# Fitting a helical minibinder to a HEPN domain

How can a small protein grip a surface that mixes greasy side chains, scattered charges and exposed backbone? Nonpolar groups need a close fit, while polar groups need partners to replace the water they lose. Here that surface belongs to a HEPN domain-containing protein from Pseudomonadota.

Target sequence: MSKGRKIAACLELAEGCAHDARLLIGAASRNAAYLASQAAEHIITAVATSEDIHIERKDAHQLDTIIRRLPPEHPDHAMLTSISFLEAYSTSYRYGTPTGRVPISPPMDRVAAALERIDTLITELRRHFAIEEGGGTARNVAPRR

Starting two-helix binder: MPTIDELERRLSETLAAMKALIAERNASGGEEDDEDFYREYDSLEAIAKELARQIAQMLREQQ

Structure prediction before any mutation:
Amino acid sequence: MSKGRKIAACLELAEGCAHDARLLIGAASRNAAYLASQAAEHIITAVATSEDIHIERKDAHQLDTIIRRLPPEHPDHAMLTSISFLEAYSTSYRYGTPTGRVPISPPMDRVAAALERIDTLITELRRHFAIEEGGGTARNVAPRR
Amino acid sequence: MPTIDELERRLSETLAAMKALIAERNASGGEEDDEDFYREYDSLEAIAKELARQIAQMLREQQ
């Protein structure tokens, strides 16, 4: 898969996960944070792809680890960091528990705030990467600076 | 036909099973190329994603 198609596909998946997470918030579902974490993971994958960062399988769900590999002055660094707490609600290899206990779900307001940041990121990244409405590829794959 | 509450319970249990699988691998000093671990992880992840999709679909139909 080309770099441009991968970036566009990741952002499409992020949008779908974010939409579903909002449905679950409306139902007061404790699993809304899981879907929000998947949206964040897809966004971070899109950004890493544009930076030519290869994500090894051991790191695939470790958002803060991937974010630290971005250039330190990357324009999205602060916003990506602000949503990285969501990795605790995914199935990150760092957060295994012997009993399978998951962390207490964050307040729904915190999940909703993270989803607003996710929406902002999707919009700005689609604009930067020149992804047409309904388009399946990014026509600009240059890293954001 | 399962209820949304039942699907939510199943999703939470699937995520818990994934965390238990991860803890077992980490306690045993897991190898990066552990094919059995990745196969089980991927199977559970697919179940979690399908359950999340079903919950979201049922919530849309309630609108």

All structures and binding outcomes here are computed predictions, not assay results. Each mutant is compared with the parent sequence, meaning the best design so far.

## S12T, A20S and I22V

On the binder's first helix, S12 hydrogen-bonds to target R30 and N31, A20 grazes a target loop, and I22 rests against target Y93 and G96. What do these modest substitutions do?

The mutant ranks higher and becomes the parent sequence. T12 keeps the bond to target N31, V22 still meets target Y93, and binder E35 gains a salt bridge to target R57. No substitution can be credited individually.

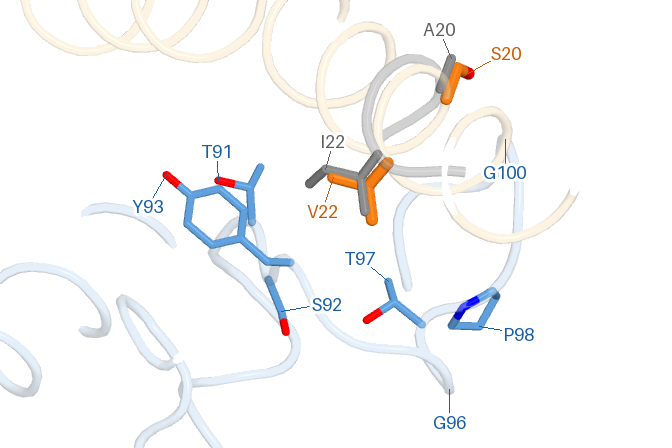
I22V and A20S near target Y93, G96 and G100, with old side chains gray, new ones orange and target residues blue. The close-ups each come from a single predicted structure, whose polar contacts are dashed; the text follows the consensus of the predictions, so the two can differ.

## T12Y, K49I and A56W

Binder T12 bonds to target N31. On the second helix, K49 brushes target Y34 and Q38, and A56 lies against target D20. Will these sites accept aromatic rings and an isoleucine?

Computed binding drops sharply, and no reliable pose emerges. The rings may crowd the interface.

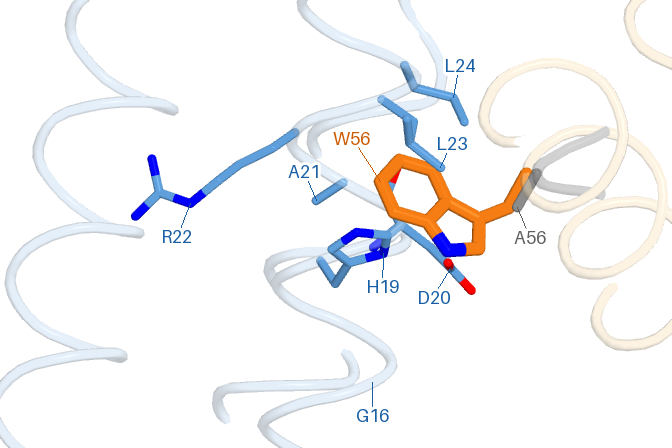
A56W laid onto the parent's pose, near target H19, D20 and L23.

## Y41M, D42W and E45Q

Binder Y41 nestles against target H61, T91 and Y93, hydrogen-bonding to T91. Nearby, D42 skims target R57 and E45 skims target H61. How does an uncharged set fare?

It ranks far lower. Q45 bonds to target H61, but M41 keeps only packing against target T91, and W42 finds no lasting partner. Trading polar groups for poorly engaged nonpolar bulk may be costly.

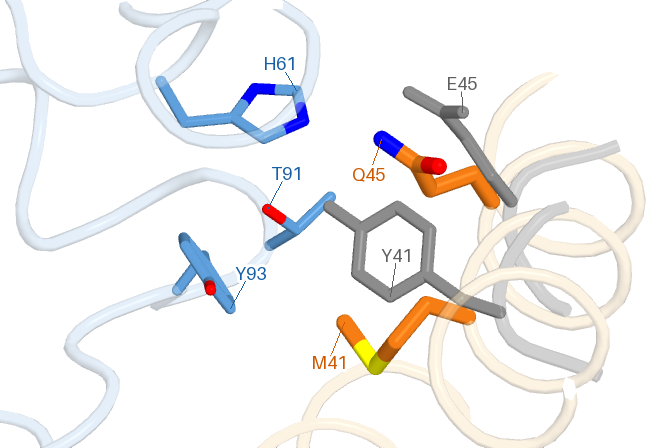
Y41M and E45Q beside target H61, T91 and Y93.

## E8D, T12S and V22D

Binder E8 hydrogen-bonds to target S29 and N31, T12 also bonds to target N31, and V22 touches target Y93. What if two shrink and the third turns acidic?

The prediction is about level, and the parent sequence stays. D8 and S12 preserve the hydrogen bonds, which may explain the tolerance. D22 still touches target Y93 and adds a bond to the backbone of target R94.

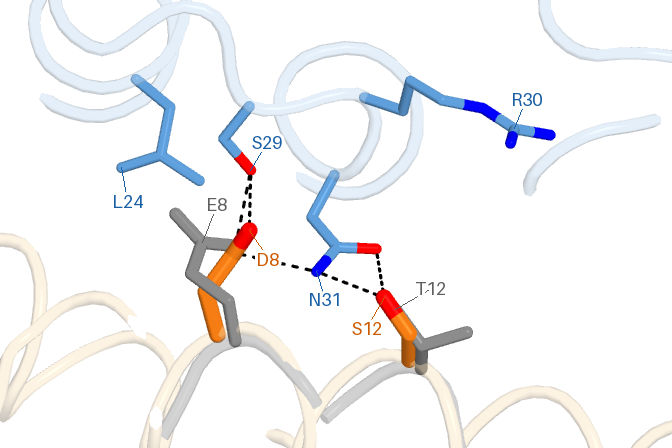
E8D and T12S beside target S29, R30 and N31.

## A23N, N26V and L59W

Binder A23 and N26 lightly touch the target loop spanning Y93 to G100, while L59 sits against target L23, L24 and A27. Does a tryptophan there work alongside substitutions facing the loop?

This mutant is far less likely to bind, by the model. It has no dependable pose, so contacts cannot explain why.

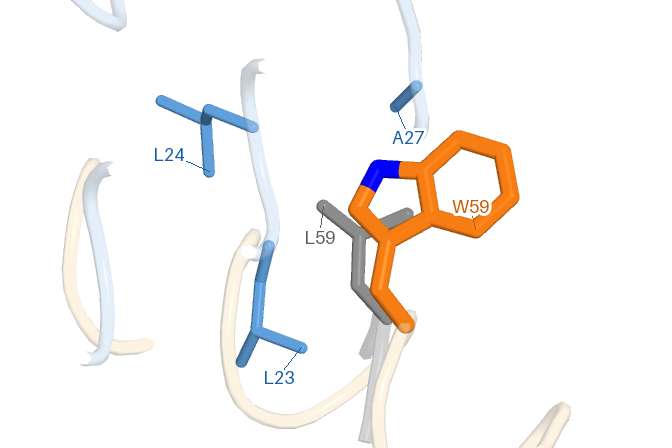
L59W beside target L23, L24 and A27.

## A23T, R25M and A52Y

Binder A23 grazes target G100, R25 grazes target Y93, and A52 fits against target L35. What follows when both alanines grow and the arginine becomes methionine?

The mutant falls far behind in the prediction and cannot be placed with confidence. Either alanine may occupy a space too tight for its replacement.

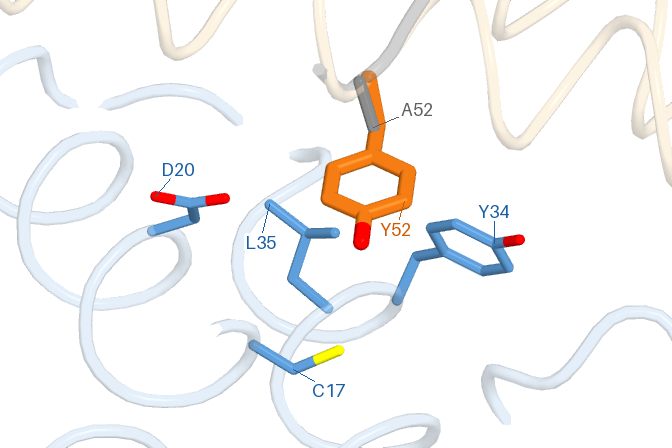
A52Y near target D20, Y34 and L35.

## S20L, A23L and E45T

Binder S20 and A23 only just reach target G100, and E45 makes slight contact with target H61. Can two leucines and a threonine make more of these positions?

The combination is computed to be strongly unfavorable, leaving the pose uncertain. Light contact need not mean spare room, and the leucines may obstruct the target loop.

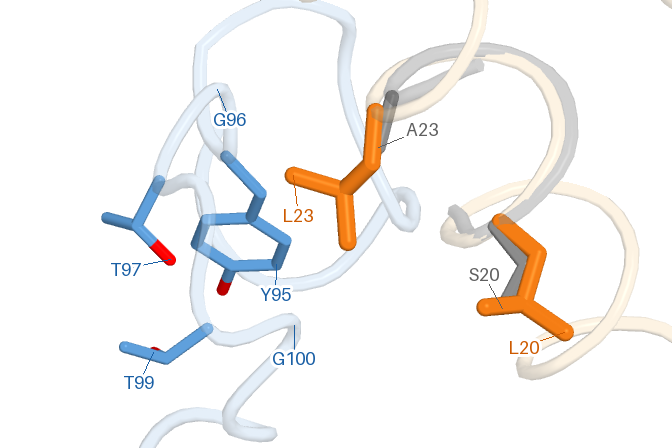
A23L and S20L near target G96, T97, T99 and G100.

## M18Q, G29W and Q63F

Binder M18 leans on target T91. Outside the helices, G29 has no regular partner and Q63 brushes target L23. How much do these substitutions matter?

Computed binding goes down steeply. Q18 still meets target T91, neither new ring holds a target contact, and binder E35 loses its salt bridge to target R57. The contacts hardly explain so large a drop.

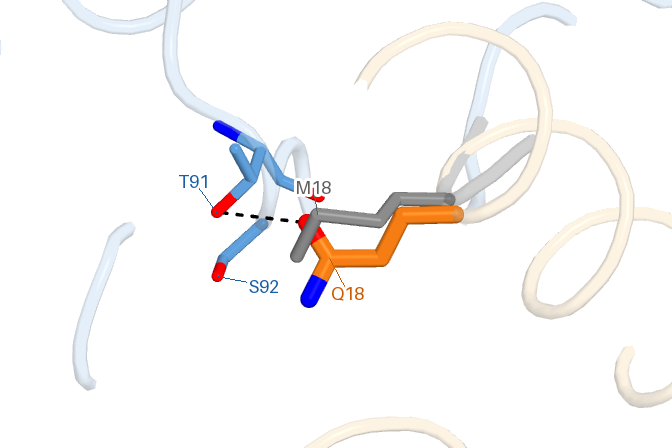
M18Q beside target T91 and S92.

## Y41H

Binder Y41 contacts target H61, T91 and Y93, bonding to both the side chain and backbone of T91. What does a smaller polar ring do on its own?

It comes out ahead in the prediction and is carried forward. H41 keeps the backbone bond and the packing with target T91 and Y93, while binder K19 gains contact with target G96 and T97. The smaller ring may let the binder settle against this loop.

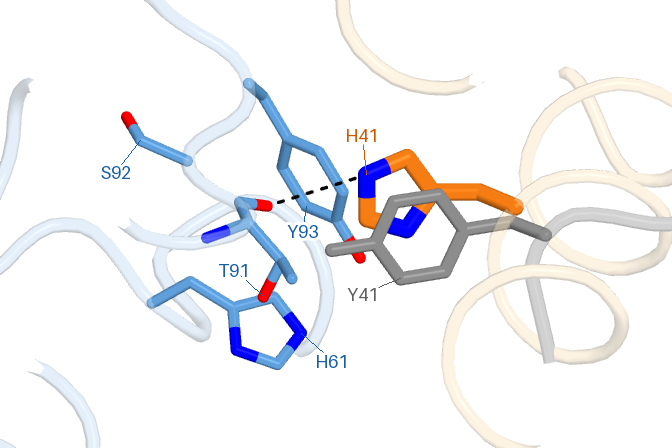
Y41H among target H61, T91 and Y93.

## E8D, K19Q and A56V

Binder K19 hydrogen-bonds to the target backbone at A88 and Y95, E8 bonds to target S29 and N31, and A56 meets target D20. Can glutamine, aspartate and valine stand in?

The mutant ranks about the same and is not adopted. D8 and V56 keep their predecessors' contacts. Q19 retains the bond to target A88 and adds one to target T97, suggesting that a neutral hydrogen-bond donor can serve here.

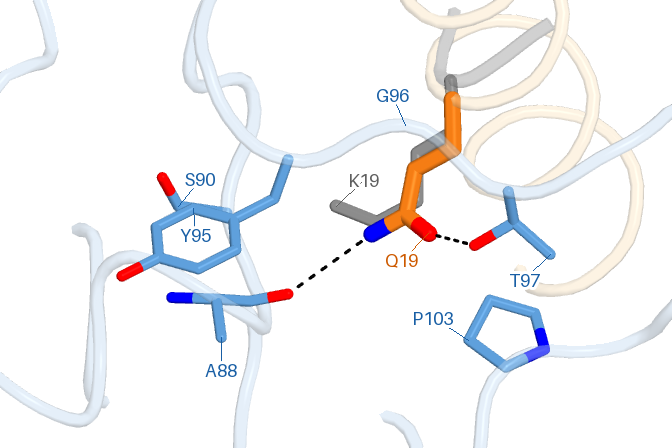
K19Q near target A88, Y95, T97 and P103.

## A23D

In the current parent sequence, A23 lies against target G96 and T97. What happens when its methyl group gains a carboxylate?

The mutant ranks lower. D23 has no persistent target contact, and binder K19 loses its bonds to the target backbone at Y95 and T97. A larger, charged group probably disturbs the close approach to this loop.

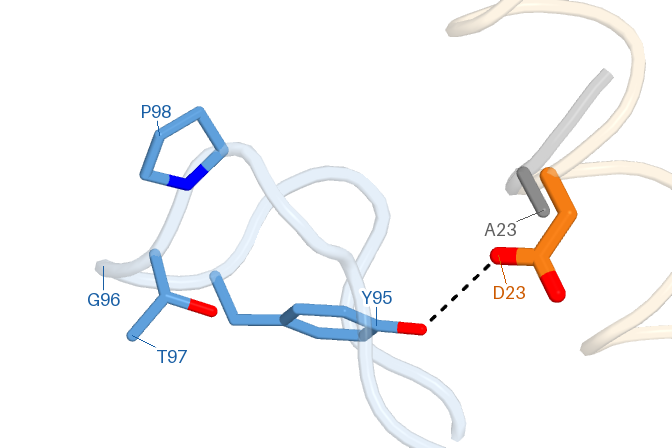
A23D beside target Y95, G96 and T97.

## L11H, K49M and L59Y

Binder L11 rests on target N31 and Y34, K49 skims target Y34 and Q38, and L59 covers target L23, L24 and A27. How do two polar rings and a methionine compare?

They fall well behind in the prediction. H11 bonds to target N31 and M49 engages target Y34 and Q38, but Y59 loses target L23, and hydrogen bonds from binder E8, T12 and K19 disappear. The new contacts seem to cost more than they return.

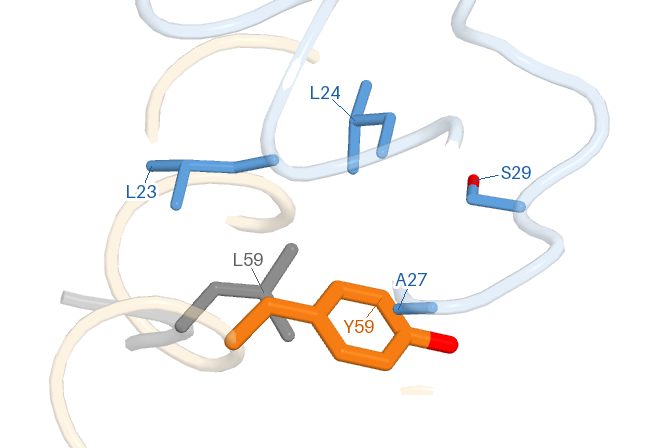
L59Y beside target L23, L24 and A27.

## M18Y, H41T and E45H

Binder M18, H41 and E45 all touch target T91, the latter two with hydrogen bonds, and H41 also meets target Y93. What comes of rebuilding this cluster?

Computed binding goes up, making this the parent sequence. T41 merely grazes target Y93, but Y18 now bonds to the backbone of target T91, and H45 bonds to target Y34 and Q38. Tyrosine's hydroxyl may take over the former job of H41, though no substitution is tested alone.

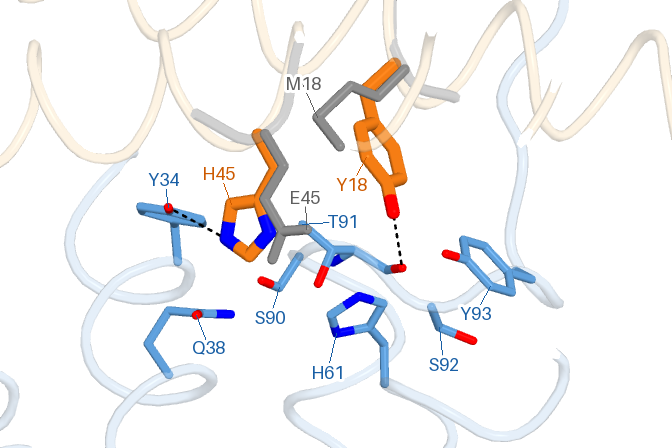
E45H and M18Y near target Y34, Q38 and T91.

## T12D, K19M and N26Q

Binder T12 contacts target R30 and N31. K19 bonds to the target backbone at A88, S90 and Y95, as N26 does at Y93. How does adding an acid, removing a base and lengthening an amide play out?

The mutant ranks much lower, although D12 forms a salt bridge with target R30 and Q26 adds a bond to target R94's backbone. M19 cannot donate lysine's side-chain hydrogen bonds, a plausible cause given that the earlier mutant with glutamine holds level.

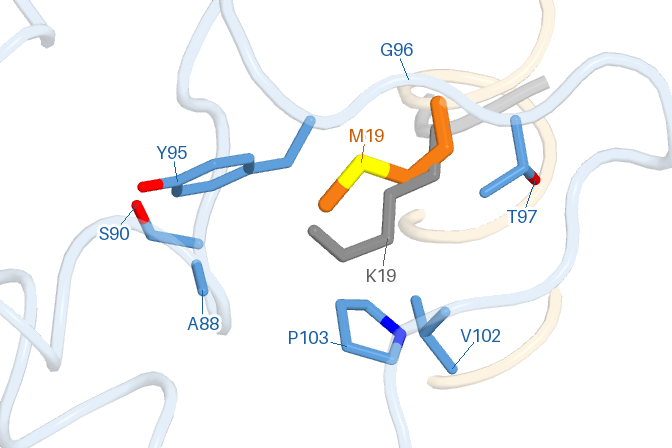
K19M near target A88, S90, Y95 and G96.

## L11A, F37S and R60N

Binder L11 touches target N31, F37 lies against target Y93, and R60 forms a salt bridge with target D20. Can all three be trimmed?

The model finds this mutant much less likely to bind, and the pose shifts. A11 scarcely reaches target N31, S37 loses target Y93, and N60 keeps target L23 but not the salt bridge. Lost packing and charge pairing may both contribute.

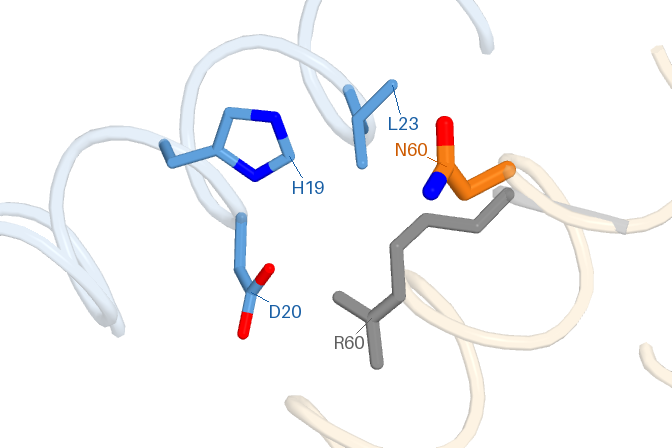
R60N beside target H19, D20 and L23.

## E8V, Y18E and A52I

Binder E8 bonds to target S29 and N31, Y18 bonds to target T91's backbone, and A52 sits against target Y34 and L35. What do two branched side chains and a new acid bring?

They are computed to be highly unfavorable, with no trustworthy pose. Valine's side chain cannot hydrogen-bond, glutamate cannot donate to a backbone carbonyl, and isoleucine may be too large, but these explanations are tentative.

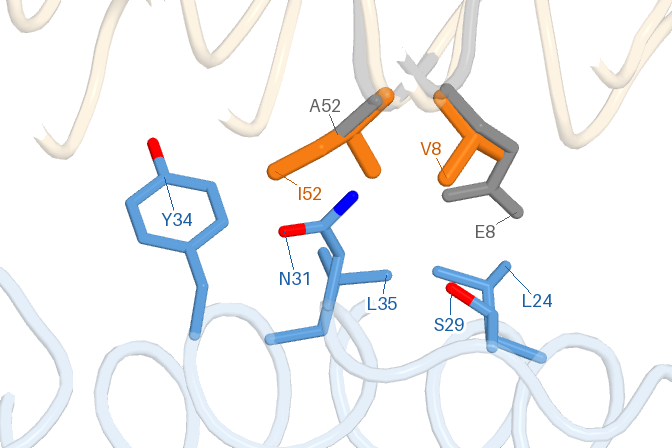
A52I and E8V laid onto the parent's pose, near target S29, N31, Y34 and L35.

## What this target asks of a binder

The best design carries S12T, M18Y, A20S, I22V, Y41T and E45H relative to the start. It ranks far above the starting binder and has a confidently predicted interface.

Final sequence: MPTIDELERRLTETLAAYKSLVAERNASGGEEDDEDFYRETDSLHAIAKELARQIAQMLREQQ

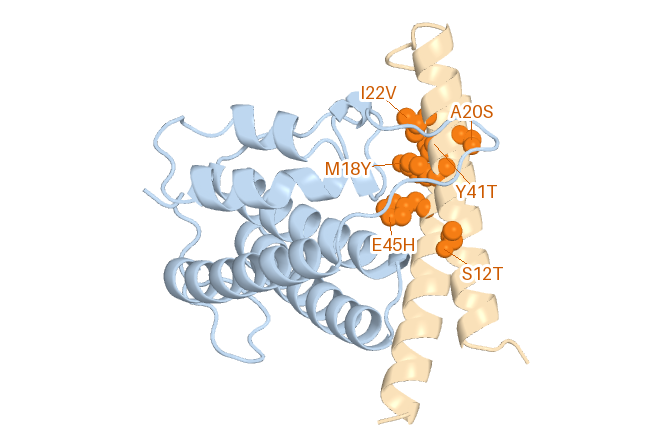
The final complex, with the target pale blue, the binder pale orange and side chains that differ from the start as orange spheres.

The predictions favor hydrogen bonds to the target backbone from A88 to T97, supplied by binder Y18, K19, S20 and N26. Position 19 appears to need a donor, either lysine or glutamine. Target N31 suits an acid at binder position 8 and a small hydroxyl-bearing residue at 12, while binder H45 serves target Y34 and Q38. With Y18 and H45 present, position 41 can be small.

The favored design also sets binder F37 and Y38 against target Y93, L11 and L15 against target N31 and Y34, and I55 and L59 on the nonpolar patch around target L24. Binder E35 and D42 pair with target R57, and binder R60 with target D20.

The clearest thing to avoid is aspartate at binder position 23, where alanine fits closely. The predictions also disfavor bulk at binder positions 23 and 52, aromatic rings at 59, and trimming L11, F37 and R60 together, though those warnings rest on mutants with several substitutions.